# Designing a minibinder for a MurT C-terminal domain protein

How can a small protein cover exposed hydrophobic side chains while accommodating the charges around them? That is the problem posed by this site on the lipid II isoglutaminyl synthase (glutamine-hydrolyzing) subunit MurT C-terminal domain-containing protein from Kibdelosporangium phytohabitans.

Target sequence: MGCPPDPAADRIGTIAHVAGRYAIHQYGERSARLIPAKNPASWTEAIELARAEREPVVLAVNSRQADGNDMSWLWDVEFERLAGGNVTVTGERATPLAVRLRYANVRFRAEPDPVLAITNSGPGRPNVLADYTAFQSIRARGRNGAQ

Starting binder, with 83 residues and three helices: PTPEELRKQAFRKRFNEFTDILERLERADPENFTLDDLFDFFLFSDDDDEFEVEFNPEGQRIHEEFLSLRRRFKRELRRRLRQ

Backbone model:
Amino acid sequence: MGCPPDPAADRIGTIAHVAGRYAIHQYGERSARLIPAKNPASWTEAIELARAEREPVVLAVNSRQADGNDMSWLWDVEFERLAGGNVTVTGERATPLAVRLRYANVRFRAEPDPVLAITNSGPGRPNVLADYTAFQSIRARGRNGAQ
Amino acid sequence: PTPEELRKQAFRKRFNEFTDILERLERADPENFTLDDLFDFFLFSDDDDEFEVEFNPEGQRIHEEFLSLRRRFKRELRRRLRQ
């Protein structure tokens, strides 16, 4: 019984394929998928990927580059899509992120140590959505290849 | 720049100012700063609400500046929501 492809199923299949490109890292007994994001469009894609999996989400923002003081790009990202999820915020610029999430009506926990954010995220395998410097720092503290 | 672009620039400036002062408060008195307190403060406060957390002297000075910058940011946020 062949049916035409369901557009919703096609989007889910595409998201799963893109998710497979991001490496799994190990932190103690926990595995996490690390998803780097560099601009508002890639952040929104990462949020859609994390939402489709229904796993814990860790948001990590450091913004250590020369223009990193400008956090207004957070308003170009659809963080509202994380409402109802299991969300933890971390990173050196977690405070501006927390303000943005508060106005998006997204409940979250704050955890200053990104590794603790991963290990204390509850059941499941968290997706870690991170800017460049947060991604590199978190990756360096883990082991590659774990599932 | 268009009027919409100018409004976005003003909003971005006020957001950055507000969050920068929050981070200064956090650094000045980390033992008394919690995001849960600030989250409830954002949720239920108006411009005249008292902040009940007792900061050290540097934190108290920054807190007064925070209230001014918060008011300015909330004004810009309200303008954004009206279009």
């Amino acid at each position: 019984m062949g049916c035409p492809p369901d557009p919703a199923a096609d989007r889910i299949g595409t998201i799963a394929h893109v998710a497979g490109r991001y490496a799994i890292h190990q932190y103690g007994e926990r595995s996490a998928r690390l998803i780097p994001a560099k601009n508002p469009a890639s952040w929104t894609e990462a949020i859609e990927l994390a939402r489709a999996e229904r796993e814990p989400v860790v948001l990590a923002v450091n913004s250590r580059q020369a223009d990193g003081n400008d956090m207004s790009w957070l308003w170009d990202v659809e963080f509202e899509r994380l409402a109802g999820g299991n969300v933890t915020v971390t990173g050196e610029r977690a405070t501006p992120l927390a303000v943005r999430l508060r106005y998006a009506n997204v409940r979250f926990r704050a955890e200053p140590d990104p590794v603790l954010a991963i290990t204390n995220s509850g059941p499941g395998r968290p997706n870690v959505l991170a800017d460049y410097t947060a991604f590199q720092s978190i990756r360096a503290r883990g082991r590659n290849g774990a599932q | 720049p268009t009027p919409e672009e100018l409004r976005k620039q003003a909003f971005r400036k006020r957001f950055n100012e507000f969050t920068d002062i929050l981070e200064r408060l956090e650094r000045a008195d980390p033992e008394n700063f919690t995001l849960d307190d600030l989250f409830d403060f954002f949720l239920f406060s108006d411009d005249d609400d008292e902040f009940e957390v007792e900061f050290n002297p540097e934190g108290q000075r920054i807190h007064e500046e925070f209230l001014s910058l918060r008011r300015r940011f909330k004004r810009e946020l309200r303008r954004r929501l009206r279009q």

All structures here are computed, and every outcome is a prediction drawn from a modelled interface, not a measurement. Each trial edits the parent sequence, meaning the best design so far, and is compared with it. Residues belong to the binder unless marked as the target's.

## Helices 1 and 2 at the interface

Q: What happens when N16Y in helix 1 is combined with L43W in helix 2?

A: The pair scores far below the parent sequence. Originally, N16 hydrogen-bonds to target D70 and the backbone of target M71 and S72, while L43 rests against target R102. The variant cannot be placed reliably on the target. Either bulky ring might disrupt the fit, but this trial cannot separate them.

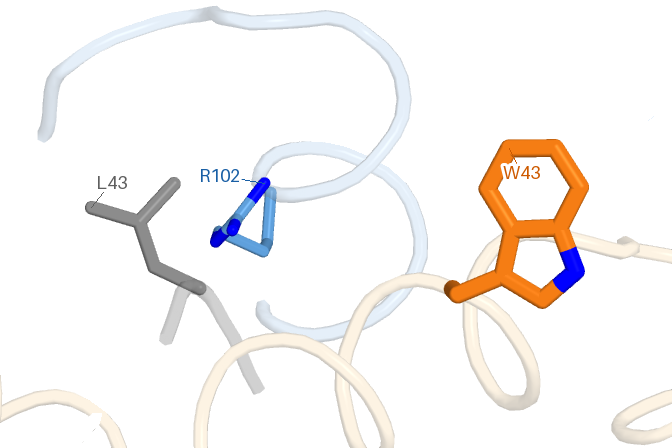
L43W is overlaid on the parent sequence's pose near target R102, with the old side chain gray, the new one orange and the target blue. Each close-up shows one of several predicted models, with close polar atoms joined by dashes; the description keeps to bonds found in a majority of the models.

Q: How does F39I in helix 2 fare?

A: The modelled interaction gets weaker. F39 lies against target R102 and F108, whereas isoleucine meets target A98, V99 and R102. Although F44 also reaches target R102, a short, branched side chain seems a poor substitute for the broad ring.

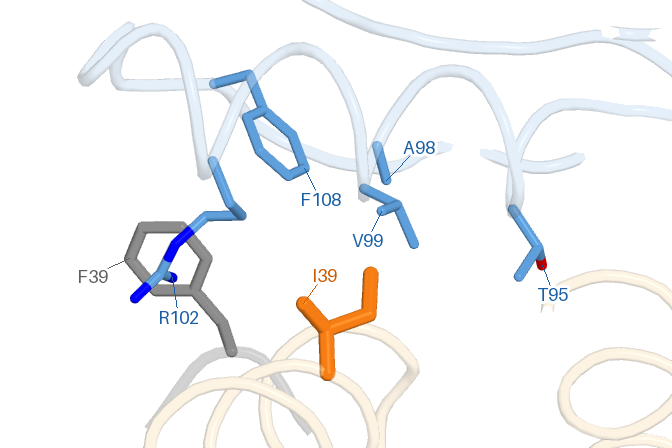
F39I is shown with target T95, A98, V99, R102 and F108.

## Helix 3 and the aromatic side of the site

Q: What does S68A do in helix 3?

A: It is expected to help, and it is carried forward. Neither side chain keeps a contact with the target, though F39 gains a contact with target Y103 as L77 loses one. Alanine favors helices and may steady the fold, but the contacts alone do not explain the gain.

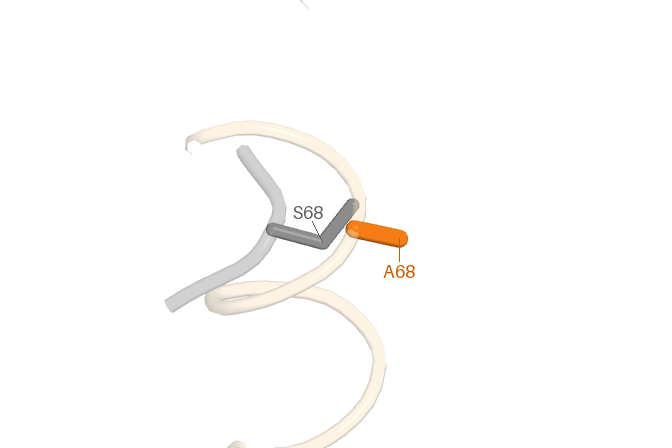
S68A is shown, with no target residue near enough to draw.

Q: What follows from pairing R12D in helix 1 with L43Y in helix 2?

A: The modelled interface deteriorates sharply. In the parent sequence, R12 touches target S72 and forms a salt bridge with target D76, while L43 grazes target Y103. The variant has no dependable pose. Repulsion between D12 and target D76 is plausible, although the tyrosine may also contribute.

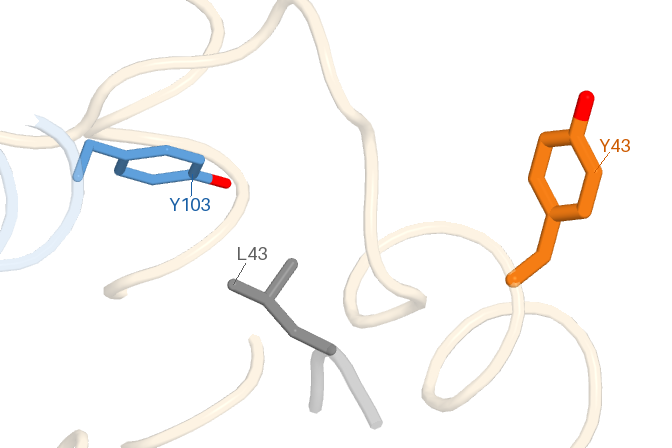
L43Y is overlaid on the parent sequence's pose beside target Y103.

Q: How does L43F perform alone?

A: The modelled interface improves, so F43 joins the parent sequence. Where leucine only brushes target Y103, phenylalanine settles against it. The larger, flat side chain probably spans the gap and lets the two aromatic rings meet.

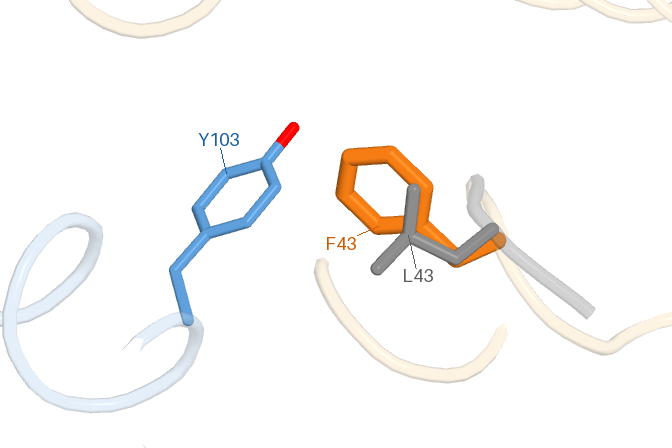
L43F is shown beside target Y103.

## Around target T95 and the helix it lies in

Q: What is the effect of E26L, toward the end of helix 1?

A: It scores far below the parent sequence. Glutamate's hydrogen bond to target T95 becomes a nonpolar contact, since leucine cannot pair with a hydroxyl. D20 gains a salt bridge to target R93, but F11, F39 and F43 all lose target Y103.

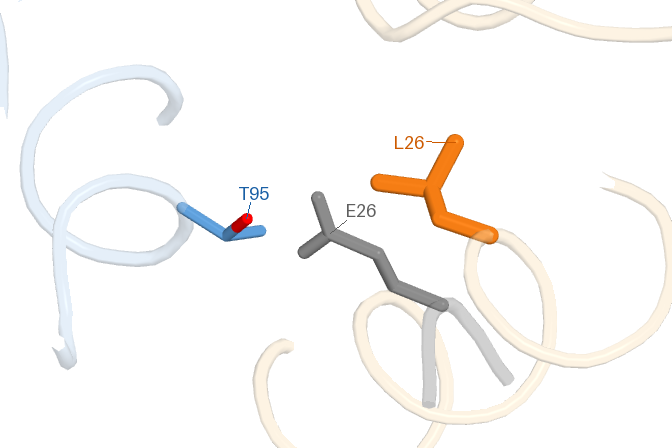
E26L is shown beside target T95.

Q: What about reversing that charge with E26K?

A: The edit is expected to hurt. Lysine only skims target T95, the hydrogen bond disappears, and F39 and F43 lose target Y103. Its side chain is long and polar but cannot accept a hydrogen bond, which may be what this position needs.

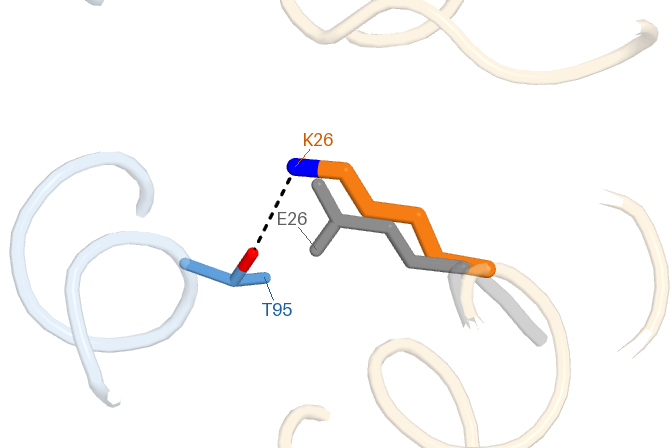
E26K is shown beside target T95.

Q: One position along, how does R27N fare?

A: The modelled interaction gets much weaker. Neither residue holds a contact with the target, and elsewhere F15 gains target P96 and L22 gains target T95. These contacts do not explain the drop.

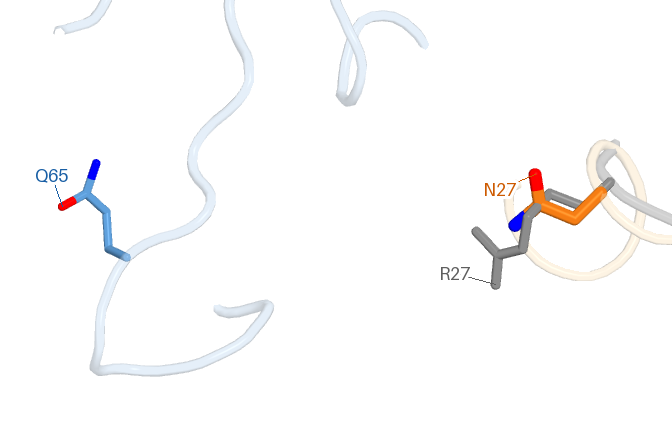
R27N is shown with target Q65.

Q: What does R27H do at the same position?

A: This variant also scores far below the parent sequence. Histidine, like arginine, has no lasting target contact, yet F11, F39 and F43 lose target Y103 while L22 gains target T95. The effect appears to be indirect.

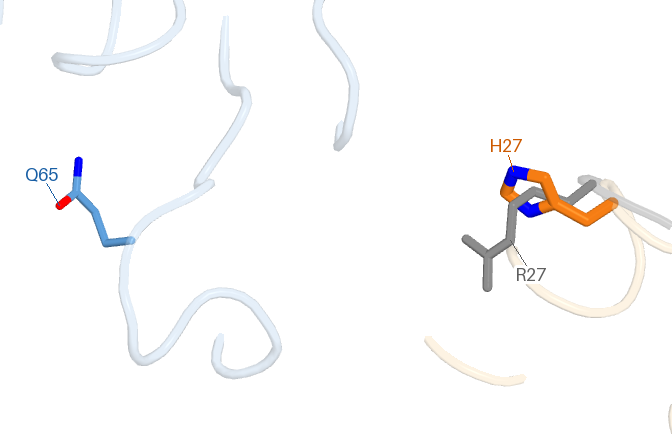
R27H is shown with target Q65.

Q: How does E26M, with its flexible side chain, compare?

A: The modelled interface deteriorates greatly. Methionine lies against target T95 without the hydrogen bond, and the binder shifts. D20 gains a salt bridge to target R93, but D36 loses its bridge to target R102. Matching glutamate's approximate length is apparently not enough.

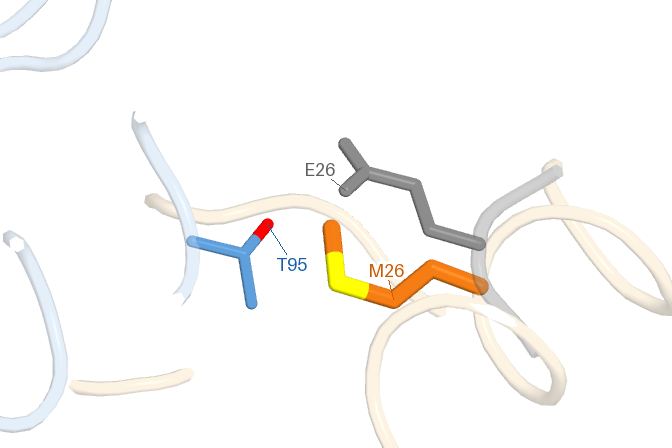
E26M is shown beside target T95.

Q: What happens when D36S and F39V are made together in helix 2?

A: Together they are expected to hurt. Serine gives up the salt bridge to target R102. Valine keeps target V99 and R102 and adds target A98, but no longer reaches target Y103. The lost charge, the lost ring or both could be responsible.

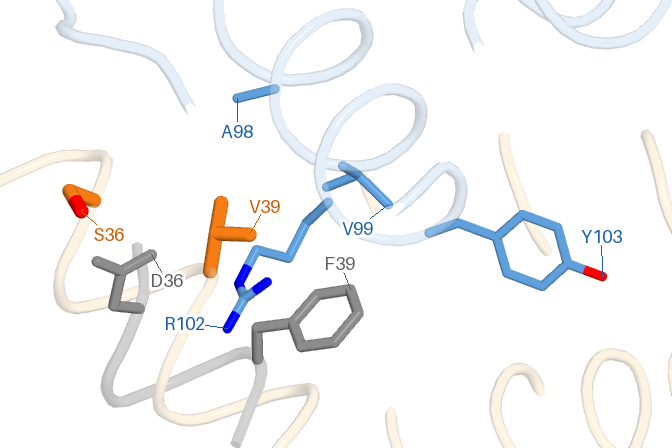
F39V and D36S are shown with target A98, V99, R102 and Y103.

Q: Back in helix 1, what does the small, polar edit E26S do?

A: It scores far below the parent sequence. Serine can form hydrogen bonds but keeps no contact with target T95, probably because it is too short. The salt bridge from D36 to target R102 also goes, and F11 and F39 lose target Y103.

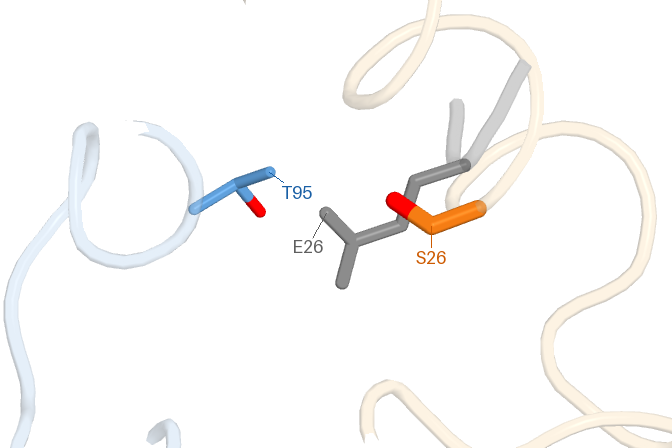
E26S is shown with target T95.

Q: How does R27S fare alongside T34N, in the loop before helix 2?

A: The modelled interaction gets stronger, and both edits are kept. Neither position steadily touches the target before or after. Elsewhere, F15 gains target Y103, L77 forms a backbone hydrogen bond with it, and R80 meets target W75. The pair may subtly adjust how the helices sit, but neither edit can be credited alone.

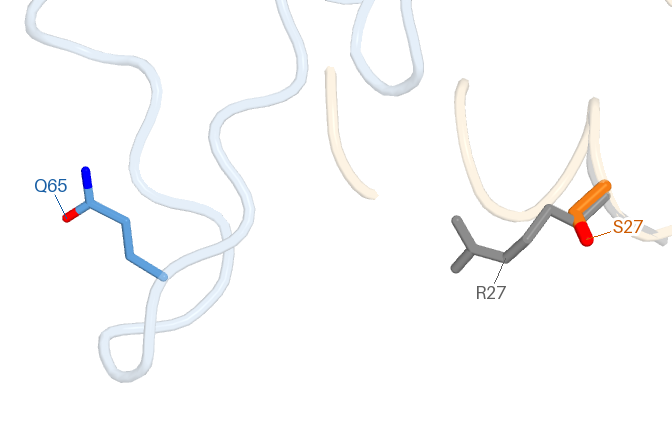
R27S is shown with target Q65.

## The acidic edge at target D70 and D76

Q: What is the result of N16E in helix 1?

A: The modelled interface deteriorates sharply. Asparagine bonds to target D70 and the backbone of target M71 and S72. Glutamate bonds only to target S72 and brings a negative charge close to target D70. Losing the amide's hydrogen-bond donor while adding repulsion likely explains the cost.

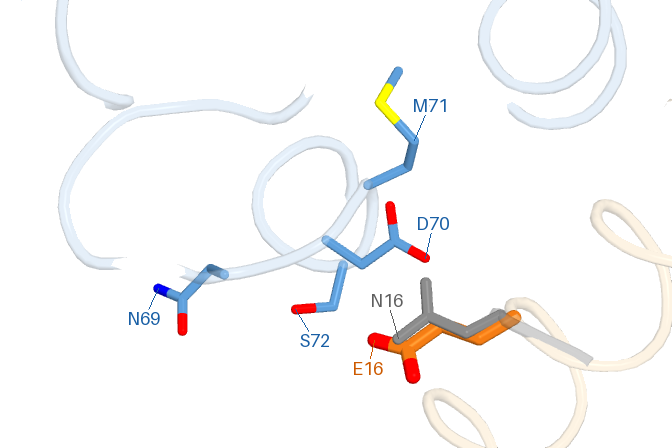
N16E is shown with target N69, D70, M71 and S72.

Q: One helical turn earlier, how does R12N perform?

A: It is expected to hurt greatly. Asparagine still touches target S72 but loses the contact with target W75 and the salt bridge to target D76. N16 also loses its bond to the backbone of target S72. This single edit suggests that arginine's reach and charge matter.

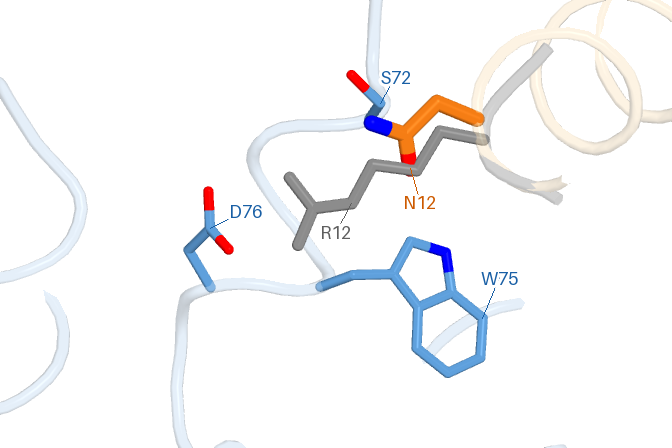
R12N is shown with target S72, W75 and D76.

## The hydrophobic center and its borders

Q: What does F39I do in the current parent sequence?

A: The modelled interaction gets much weaker. Isoleucine keeps target R102 but trades target Y103 for target V99, and F11, F15 and L77 lose target Y103 too. The penalty exceeds that of the earlier F39I trial, perhaps because more contacts now converge on that tyrosine.

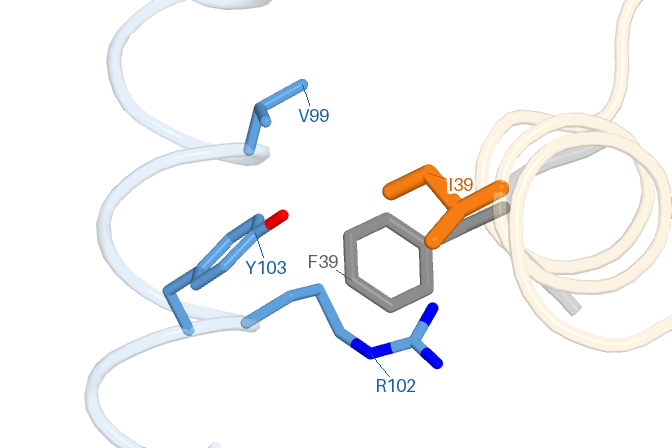
F39I is shown with target V99, R102 and Y103.

Q: How does E26L fare with S27 and N34 in place?

A: Again it scores far below the parent sequence. Leucine only grazes target T95 where glutamate forms a hydrogen bond, and F11, F15 and F39 lose target Y103. The preference for glutamate seems to survive the change of neighbor.

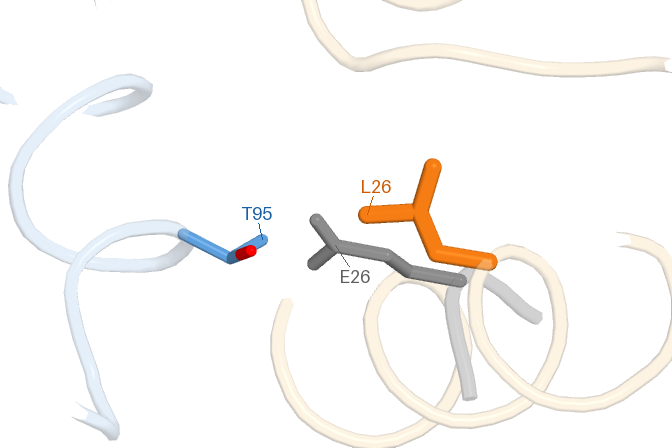
E26L is shown beside target T95.

Q: What comes of combining F15L and E23Y in helix 1?

A: The pair is expected to hurt severely. In the parent sequence, F15 nestles among target M71, L74, W75, V99 and Y103, while E23 lies along target R93, T95 and P96 and forms a salt bridge with that arginine. No reliable placement emerges for the variant. A smaller central side chain, a lost charge or both may be the cause.

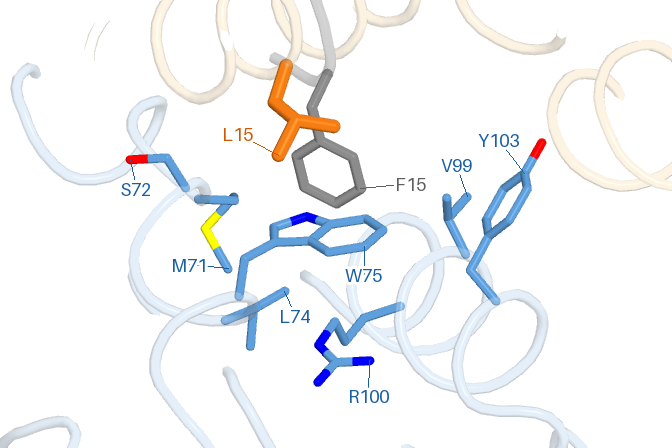
F15L is shown with target M71, S72, L74, W75, V99, R100 and Y103.

Q: What does K8W do early in helix 1?

A: It scores below the parent sequence. Lysine lightly touches target D76, whereas tryptophan rests against target W75, and F15 gains target S72. The new aromatic contact may not repay the loss of a positive charge near the aspartate.

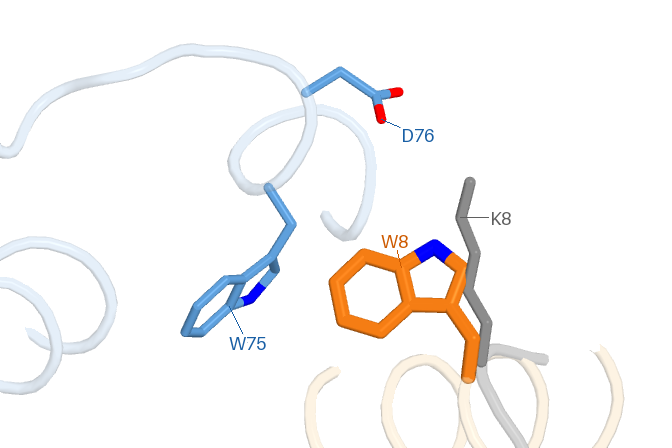
K8W is shown with target W75 and D76.

## The whole interface

The best design carries R27S, T34N, L43F and S68A. It scores far above the starting binder, and its interface is predicted with confidence.

Its sequence: PTPEELRKQAFRKRFNEFTDILERLESADPENFNLDDLFDFFFFSDDDDEFEVEFNPEGQRIHEEFLALRRRFKRELRRRLRQ

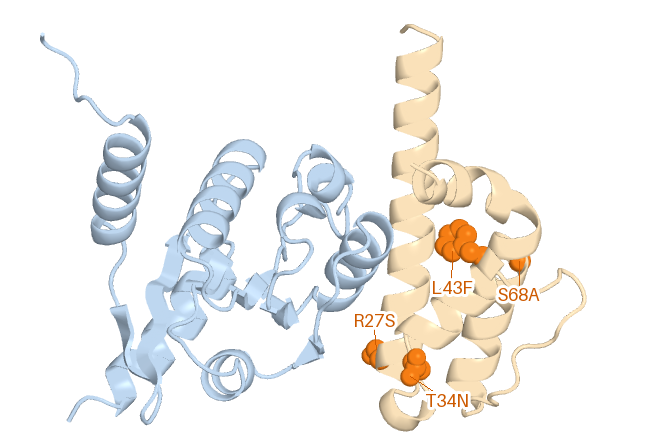
The whole complex is shown with the target pale blue, the binder pale orange and the side chains that differ from the start as orange spheres.

The predictions favor an aromatic center, with F11 and F15 against target W75 and Y103, and F39 and F43 also meeting target Y103. F18, T19 and L35 cover target V99, while L77, R80 and L81 add contacts from helix 3.

Around that center, they favor closely matched polar partners: arginine at 12 for target D76, asparagine at 16 for target D70 and the nearby backbone, and glutamate at 26 for target T95. The modelled salt bridges from E23 to target R93, and from D36 and D40 to target R102, fit this pattern, though no trial isolates them.

The predictions disfavor replacing F39 with a smaller branched residue, shortening R12, putting an acid at 16, or exchanging K8 or E26 for hydrophobic bulk. Positions outside the interface also need care: alanine is favored at 68, asparagine and histidine are disfavored at 27, and the evidence for serine there comes only together with N34.